Recognition of the sporulation protein YqfC by a nanobody

The starting design is a nanobody (VHH) of 124 residues with no settled position on its target, the sporulation protein YqfC from Bacillota. All structures and binding effects described here are inferred by computation, not observed.

Target sequence, possibly a single domain: MGDIMLKDLRTYILENEFKINILIGKIDIVNYIEIDHFDDTKIMVRYEKGLVVIKGENLTISKLLNDELLILGKIKSFEFK

Starting design: QVQLVESGGGLVQPGGSLRLSCAASGFTINDYIMAWFRQAPGKEREGVSWLLARIGSATYVDSVKDRFTISRHNANNTVYLQMNMLKPEDTAIYYCAALGVDPPSQRPERFDYWGQGTQVTVSS

Structure prediction before any mutation:
């Protein structure tokens, strides 16, 4: 009973948490609030506690959904503000 | 054929409001970055506001933040710019522009489609 309730809570928290999944040549961002800046060298994404700045070259937006953003390109850095 | 047609410009006193419209034809705005740019006499064209139309995410230059609101109306394939608390510094020709989201940009030289512009004059 308690073990099942803890698993359900953890699953709920993880499913709704702002996450950045960094893969080779792509960044997948889930549960973001909005996109504050976008061009092929910089994308700025807002979440509950602040802003993440992704800098790179030839950045593209491969998936754009209300709660999921997939960025492709040469990622140089990202920074939480 | 792609066309952007602005309307709603005019003469207004400081502190007043105007709403600009940009009617798009030849494409669906949802697949685009829709933007407003402006150009004052003797100055370079500068960004005002950008909209990722598919998700409704809006961005503003700092000087118009909290005074201007970009929005869309999907049924009419139209973008709006609500301009409140207008200042003499807002006097310019306002242009609607469009760019595909891949690759994205907010820089004016990267935008593919442009309207003819509509004059906004804020008299002192």
């Amino acid at each position: 009973m308690g073990d099942i309730m803890l698993k359900d809570l953890r699953t709920y928290i993880l499913e709704n948490e702002f996450k950045i999944n960094i893969l080779i040549g792509k960044i997948d961002i889930v549960n973001y609030i909005e996109i504050d800046h976008f061009d092929d060298t910089k994308i700025m994404v807002r979440y509950e506690k602040g802003l993440v700045v992704i800098k790179g070259e030839n950045l593209t937006i491969s998936k754009l959904l209300n709660d999921e953003l997939l960025i492709l390109g040469k990622i140089k850095s990202f920074e939480f503000k | 054929q792609v066309q952007l047609v602005e309307s709603g410009g005019g003469l207004v006193q400081p502190g007043g409001s105007l709403r600009l419209s940009c009617a798009a034809s030849g494409f669906t705005i949802n697949d685009y970055i829709m933007a407003w740019f402006r150009q004052a006499p003797g100055k370079e064209r500068e960004g005002v506001s950008w909209l990722l139309a598919r998700i409704g995410s809006a961005t503003y230059v700092d000087s118009v933040k909290d005074r201007f609101t970009i929005s869309r109306h999907n049924a009419n394939n139209t973008v709006y710019l609500q301009m409140n608390m207008l200042k003499p510094e807002d006097t310019a020709i306002y242009y609607c522009a469009a760019l595909g989201v891949d690759p994205p940009s907010q820089r004016p030289e990267r935008f593919d489609y442009w309207g003819q512009g509509t004059q906004v004059t804020v008299s002192s």

Residues are numbered sequentially along each chain, without an antibody numbering scheme. All mutations are in the binder. Each design is built on and compared with the reference, the best design so far, which at first is the starting design.

1. The variant with P to H at position 104 and Q to L at position 106 is predicted to bind less tightly than the reference. The mutations remove a rigid proline from CDR3 and make a nearby polar site hydrophobic. Neither design docks reliably, so no contact explains the difference.

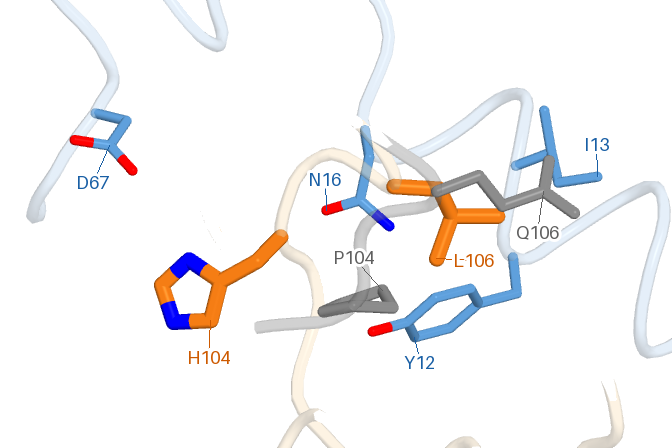
P to H at 104 and Q to L at 106 near target Y12, I13, N16 and D67, with the old binder overlaid on the new pose (old side chains gray, new orange, target residues blue). Only one of the repeated predictions is pictured each time, with dashes for its possible hydrogen bonds; some don't hold up in repeat predictions, and the text doesn't count them.

2. After I to M at position 55, P to G at position 104 and Q to E at position 106, the binder is expected to bind more loosely. CDR2 receives a more flexible side chain, and CDR3 gains backbone freedom and a negative charge. The placement remains undefined, as does the cause.

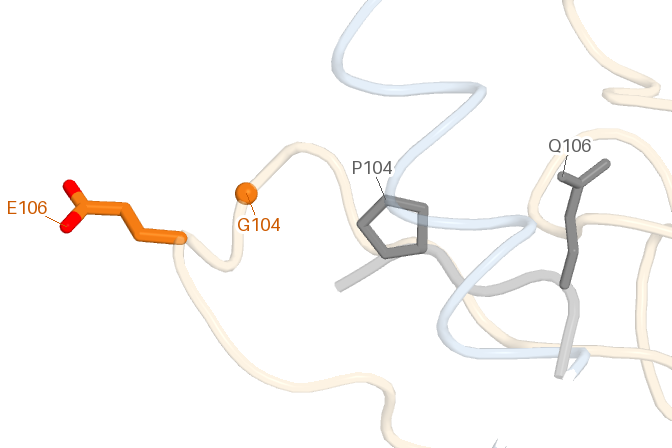
P to G at 104 and Q to E at 106, with the old binder overlaid on the new pose and no target residue close enough to draw.

3. For Q to I at position 106 against the reference, the predicted advantage goes to the reference. As in design 1, a hydrocarbon replaces an amide able to form hydrogen bonds, and no dependable complex emerges.

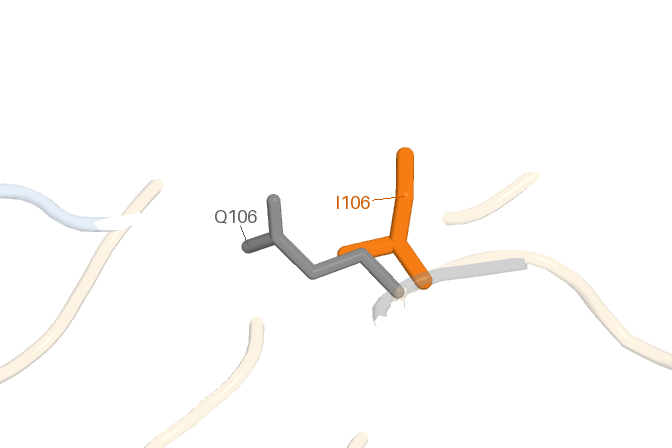
Q to I at 106, with the old binder overlaid on the new pose and no target residue within drawing range.

4. The variant with P to M at position 104 and Q to G at position 106 is predicted to bind less tightly. Both mutations should loosen CDR3, but without a credible docked structure the result cannot be traced to the interface. The starting design remains the reference.

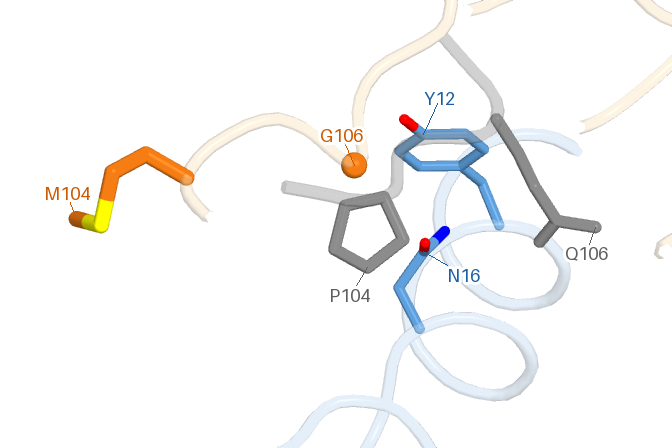
P to M at 104 and Q to G at 106 near target Y12 and N16, with the old binder overlaid on the new pose.

5. After V to L at position 101, Q to H at position 106 and R to K at position 107, the binder is expected to bind tighter, and this design becomes the reference. A defined complex appears. Binder L101 rests against target I61, and their backbones share a hydrogen bond. Binder H106 lies against target F38 and hydrogen-bonds to its backbone, a double role suited to a flat, polar ring. K107 makes no lasting contact. The three mutations arrive together, so none can be credited alone.

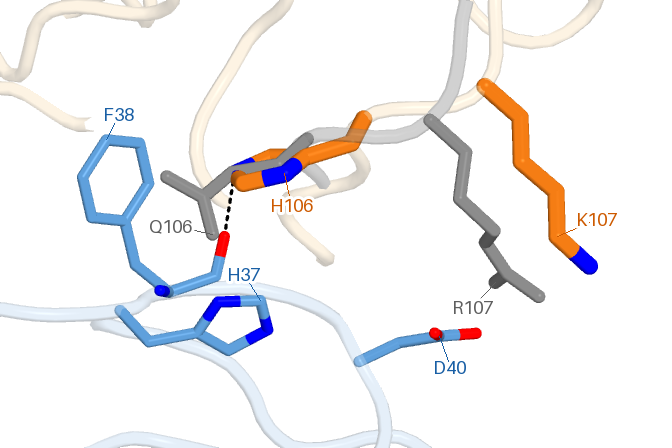
Q to H at 106 and R to K at 107, with target H37, F38 and D40.

6. For L to V at position 51, I to V at position 55 and P to L at position 104, the predicted advantage lies heavily with the reference. There, binder L51 grazes target F38, and I55 covers the largely hydrophobic group Y32, I35 and L64. Binder P104 meets target F38, D39 and I61 and forms a backbone hydrogen bond with D40. The variant, altered in both loops, has no reliable placement.

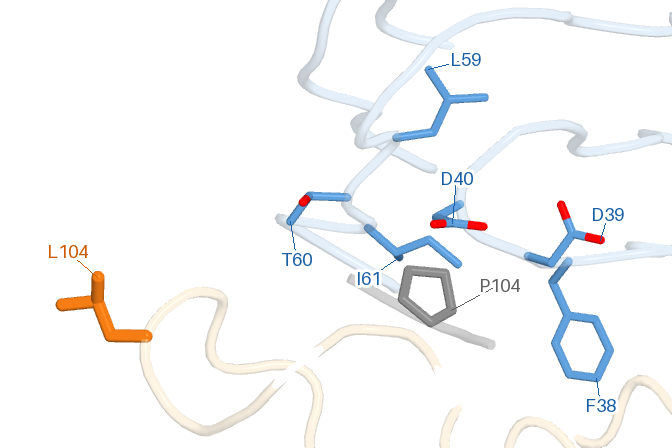
P to L at 104, overlaid on the earlier pose, with target F38, D39, D40, L59, T60 and I61.

7. The variant with only L to V at position 51 and I to V at position 55 is predicted to bind far less tightly. The defined complex again disappears, so the CDR2 pair is enough to undo it with P104 intact. Each mutation removes a carbon, which may leave too little hydrophobic contact in this background.

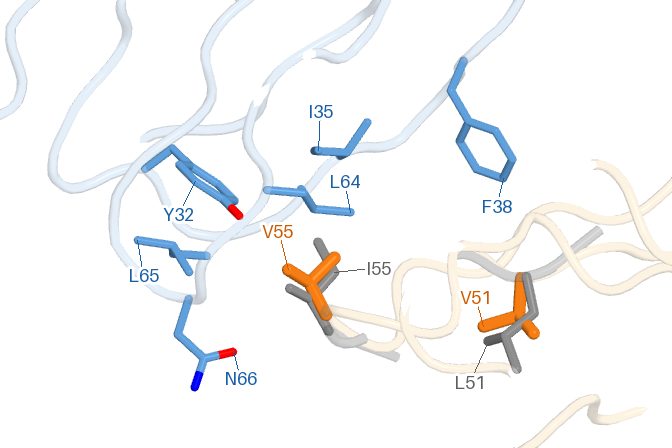
I to V at 55 and L to V at 51, overlaid on the earlier pose, with target Y32, I35, F38, L64, L65 and N66.

8. After P to R at position 103, the binder is expected to bind tighter, and the mutation is kept. Binder P103 lies against target D40, yet the arginine holds no steady contact, so a salt bridge is not the explanation. Its neighbors shift instead: L101 reaches target L64, P104 leaves F38 for L59 and T60, and D102 loses its hydrogen bond and close contact with T60. Removing the proline ring may let CDR3 settle more favorably.

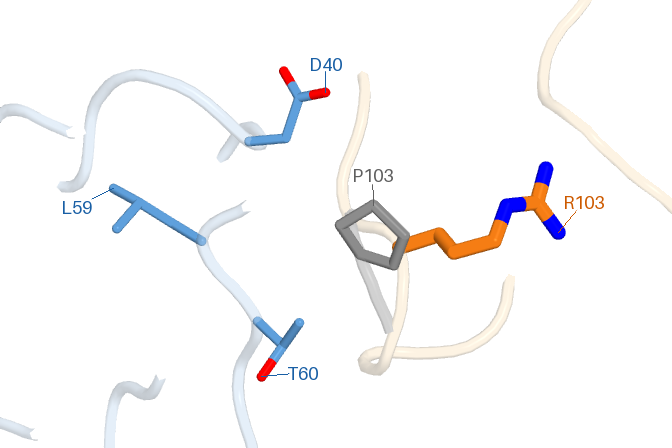
P to R at 103, with target D40, L59 and T60.

9. For L to V at position 51, I to L at position 55, L to Y at position 101 and P to Q at position 104, prediction strongly favors the reference. The variant has no dependable placement. A bulky tyrosine may fit poorly where binder L101 meets target I61 and L64, and a polar glutamine may be ill suited to L59, but four simultaneous mutations leave the cause open.

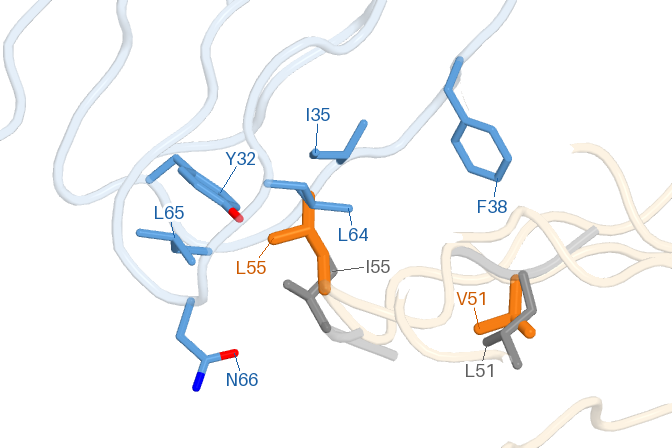
I to L at 55 and L to V at 51, overlaid on the earlier pose, with target Y32, I35, F38, L64, L65 and N66.

10. The variant with L to F at position 52 and S to T at position 105 is predicted to bind far less tightly, and it no longer docks reliably. In the reference, binder L52 nestles among target I35, F38 and L64, while S105 only brushes F38 and D39. A rigid aromatic ring may not suit the leucine's site, although the threonine could also contribute.

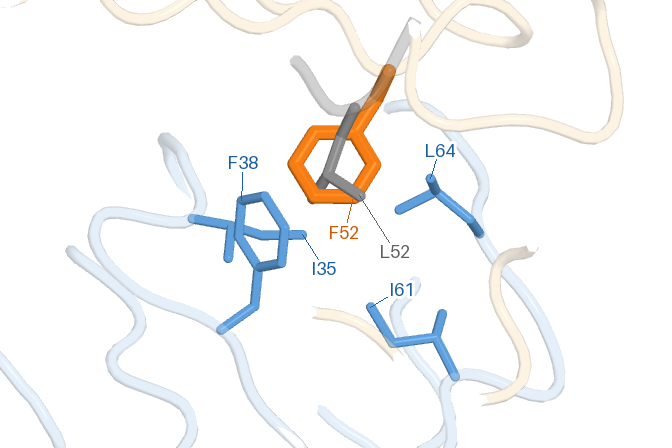
L to F at 52, with target I35, F38, I61 and L64.

11. After I to V at position 55 and L to G at position 99, the binder is expected to bind tighter, and both mutations enter the reference. Binder V55 gives up target Y32 and I35, keeps L64 and adds L65. Position 99 has no stable target contact in either form. Elsewhere, binder L52 reaches I61 and S57 hydrogen-bonds to E34, while L101 slips off L64 and H106 off the side of F38. CDR2 appears to reseat itself, perhaps helped indirectly by G99. Valine at 55, also present in designs 6 and 7, is evidently acceptable in this setting.

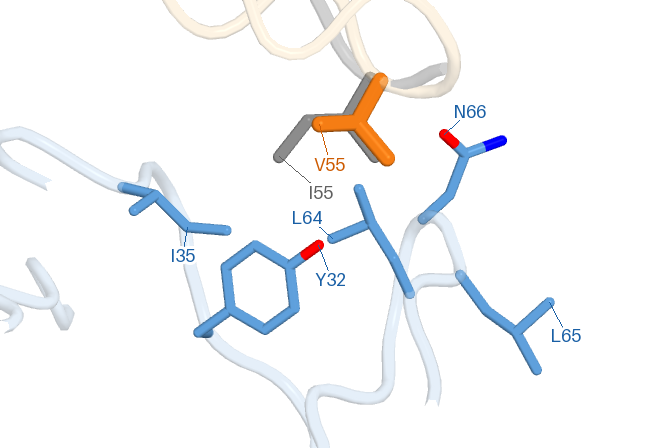
I to V at 55, with target Y32, I35, L64, L65 and N66.

12. For D to K at position 102, the predicted advantage goes to the reference. Both side chains merely skim target L59 and T60, so the contacts do not explain the loss. The target carries acidic residues at this site, but the lysine forms no salt bridge with them.

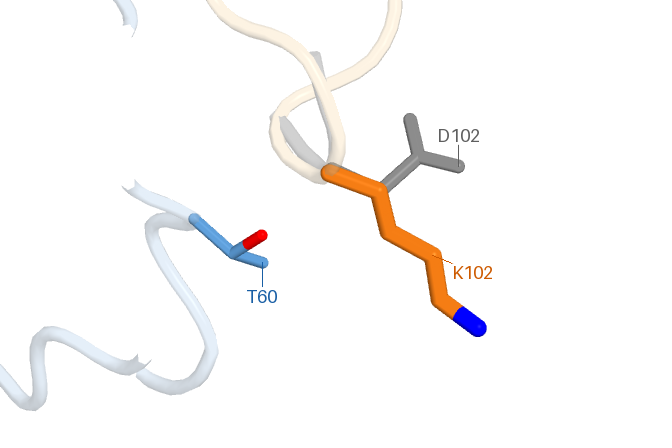
D to K at 102, with target T60.

13. The variant with N to D at position 30, L to V at position 51, R to N at position 103 and P to L at position 104 is predicted to bind more tightly and becomes the reference. Binder L104 keeps the proline's contacts with target D39, D40, L59 and T60, including the backbone hydrogen bond to D40, and extends to I43 and I61. Its longer, branched side chain plausibly fills this hydrophobic site better, though the mutation is not isolated. Binder D30 in CDR1 makes no steady contact, V51 grazes target F38, and N103 grazes T60. Binder T59 now meets H37 and hydrogen-bonds to the F38 backbone, and L101 regains L64. In exchange, V55 leaves L65, S57 loses a hydrogen bond to the I35 backbone, and R110 loses a salt bridge to D40. All three mutations of design 6 are now present, which shows how much the surrounding sequence matters.

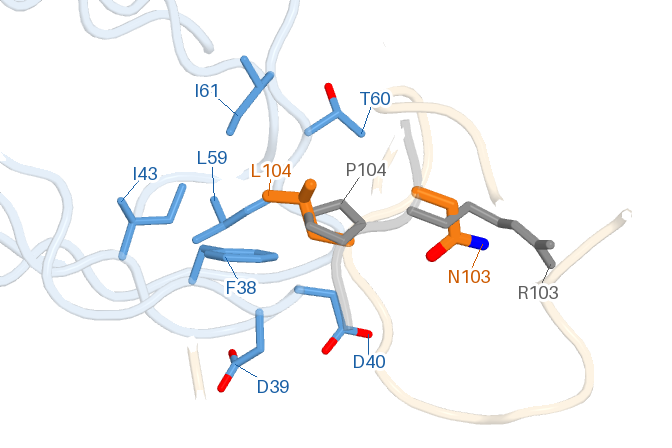
P to L at 104 and R to N at 103, with target F38, D39, D40, I43, L59, T60 and I61.

14. After L to F at position 52 and S to M at position 57, the binder is expected to bind much more loosely. Binder F52 touches the same target residues as the leucine: I35, F38, I61 and L64. M57 leans on Y32 and E34 but lacks the serine's hydrogen bond to E34 and its contact with I35. Binder T59 loses H37 and its bond to the F38 backbone, and R54 leaves L64. New contacts from V55 to L65 and N66, and from L104 to F38, apparently do not compensate. The added bulk may push CDR2 out of register.

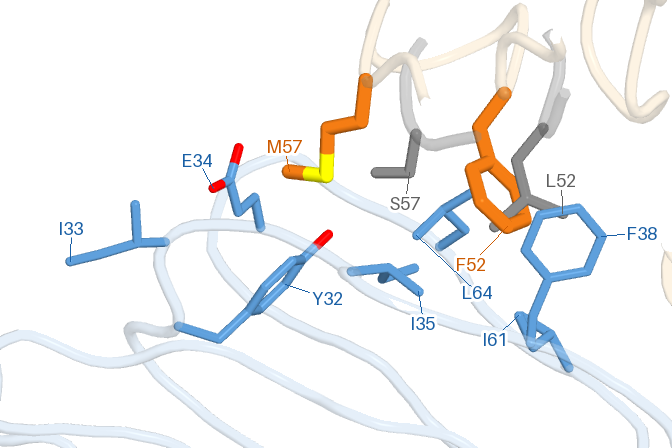
L to F at 52 and S to M at 57, with target Y32, I33, E34, I35, F38, I61 and L64.

15. For R to T at position 54, S to G at position 57, L to R at position 104 and S to D at position 105, the predicted advantage lies firmly with the reference. The variant has no trustworthy placement. Threonine shortens the binder side chain resting on target L64, and glycine removes the hydroxyl that bonds to E34. Arginine brings charge to the site lined by I43, L59 and I61, and aspartate replaces a serine lying against the acidic D40. Any of these could contribute.

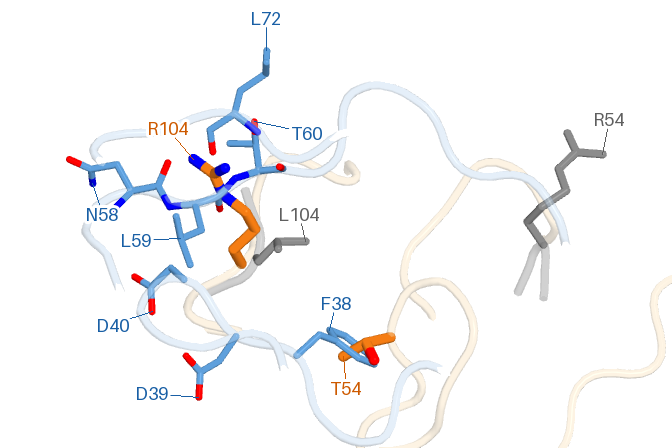
L to R at 104 and R to T at 54, overlaid on the earlier pose, with target F38, D39, D40, N58, L59, T60 and L72.

16. The variant with S to T at position 57, D to S at position 102 and N to D at position 103 is predicted to bind far less tightly. Binder T57 trades the hydrogen bond to target E34 for one to the I35 backbone and spreads onto D36 and F38. Binder W50 loses F38, and T59 again loses H37 and the F38 backbone, although R54 gains L65 and a bond to the L64 backbone. Positions 102 and 103 stay peripheral, near target T60. One extra methyl group at 57 may be enough to shift CDR2, but the CDR3 mutations cannot be excluded.

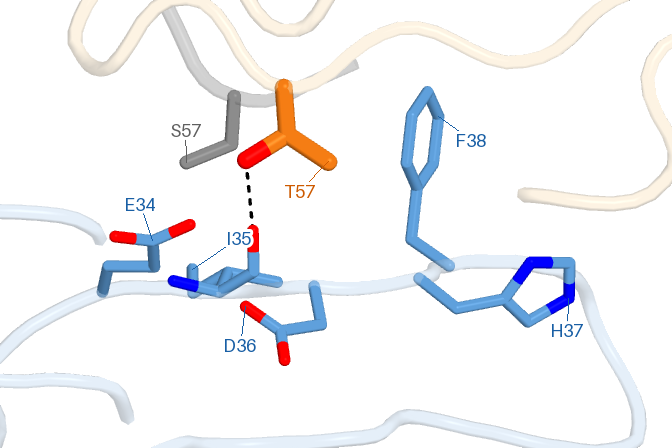
S to T at 57, with target E34, I35, D36, H37 and F38.

17. After R to L at position 54 and L to T at position 104, the binder is expected to bind more loosely. Binder L54 keeps target L64 and adds L65. T104 retains the backbone bond to D40 and gains a hydrogen bond to the L59 backbone, but no longer packs against I43 or L59. Binder L101 loses its backbone bond to I61, S57 its bond to E34, and V55 its contact with L64. These losses seem to outweigh the gains, which include S57 bonding to the I35 backbone, D102 meeting T60 and H106 meeting F38.

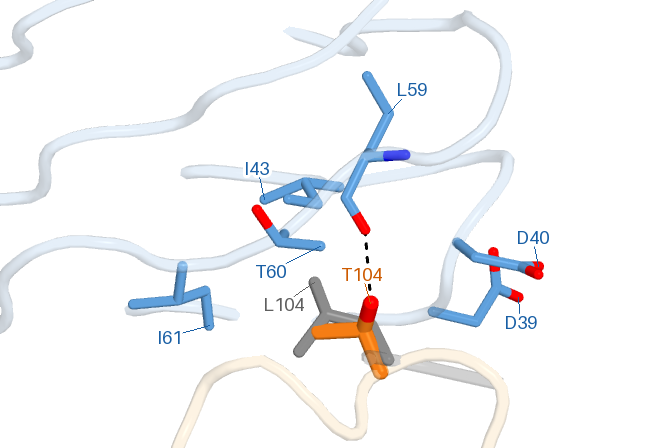
L to T at 104, with target D39, D40, I43, L59, T60 and I61.

18. For S to R at position 57 and L to Y at position 104, prediction favors the reference by a wide margin. No reliable complex remains. Arginine could in principle pair with target E34, but it is far longer than the serine that bonds there, and tyrosine may overfill the site between I43, L59 and I61. Their effects cannot be separated.

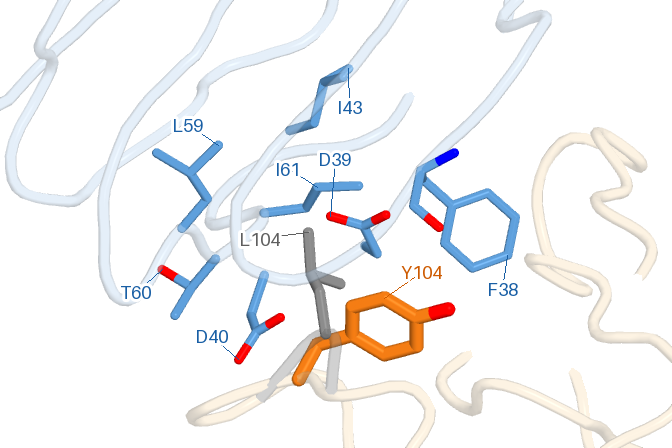
L to Y at 104, overlaid on the earlier pose, with target F38, D39, D40, I43, L59, T60 and I61.

Design 13 is the best overall, with a confidently modelled interface and far better predicted binding than the start. It carries forward D30, V51, V55, G99, L101, N103, L104, H106 and K107.

Final design: QVQLVESGGGLVQPGGSLRLSCAASGFTIDDYIMAWFRQAPGKEREGVSWVLARVGSATYVDSVKDRFTISRHNANNTVYLQMNMLKPEDTAIYYCAAGGLDNLSHKPERFDYWGQGTQVTVSS

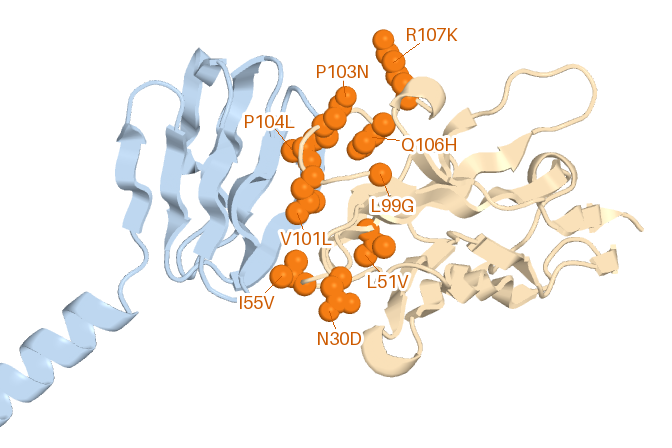
The whole final complex, with the target pale blue, the binder pale orange and side chains that differ from the start as orange spheres.

The predictions favor a binder that covers the hydrophobic side chains of the YqfC strands while hydrogen-bonding to exposed backbone. In CDR3, they favor leucine at 101, against target I61 and L64 with a backbone bond to I61, and leucine at 104, reaching I43, L59 and I61 with a backbone bond to D40. Histidine at 106 supplies a polar ring that bonds to the F38 backbone and rests on D39.

In CDR2, the predictions favor moderate size: binder L52 among target I35, F38, I61 and L64, and V55 beside R54 on L64. Small hydroxyl side chains suit 57 and 59, where serine bonds to E34 and threonine to the F38 backbone. Binder W50 and I33, the latter in CDR1, complete the cover over F38.

The predictions disfavor designs with aromatic bulk at binder positions 52, 101 or 104, a polar or charged replacement for L104, or any of the tested substitutes for S57, although all of these occur alongside other mutations. Single mutations argue against proline at 103 and lysine at 102. The target's acidic residues alone give little reason to add positive charge, and each preference needs rechecking when the neighboring loop sequence changes.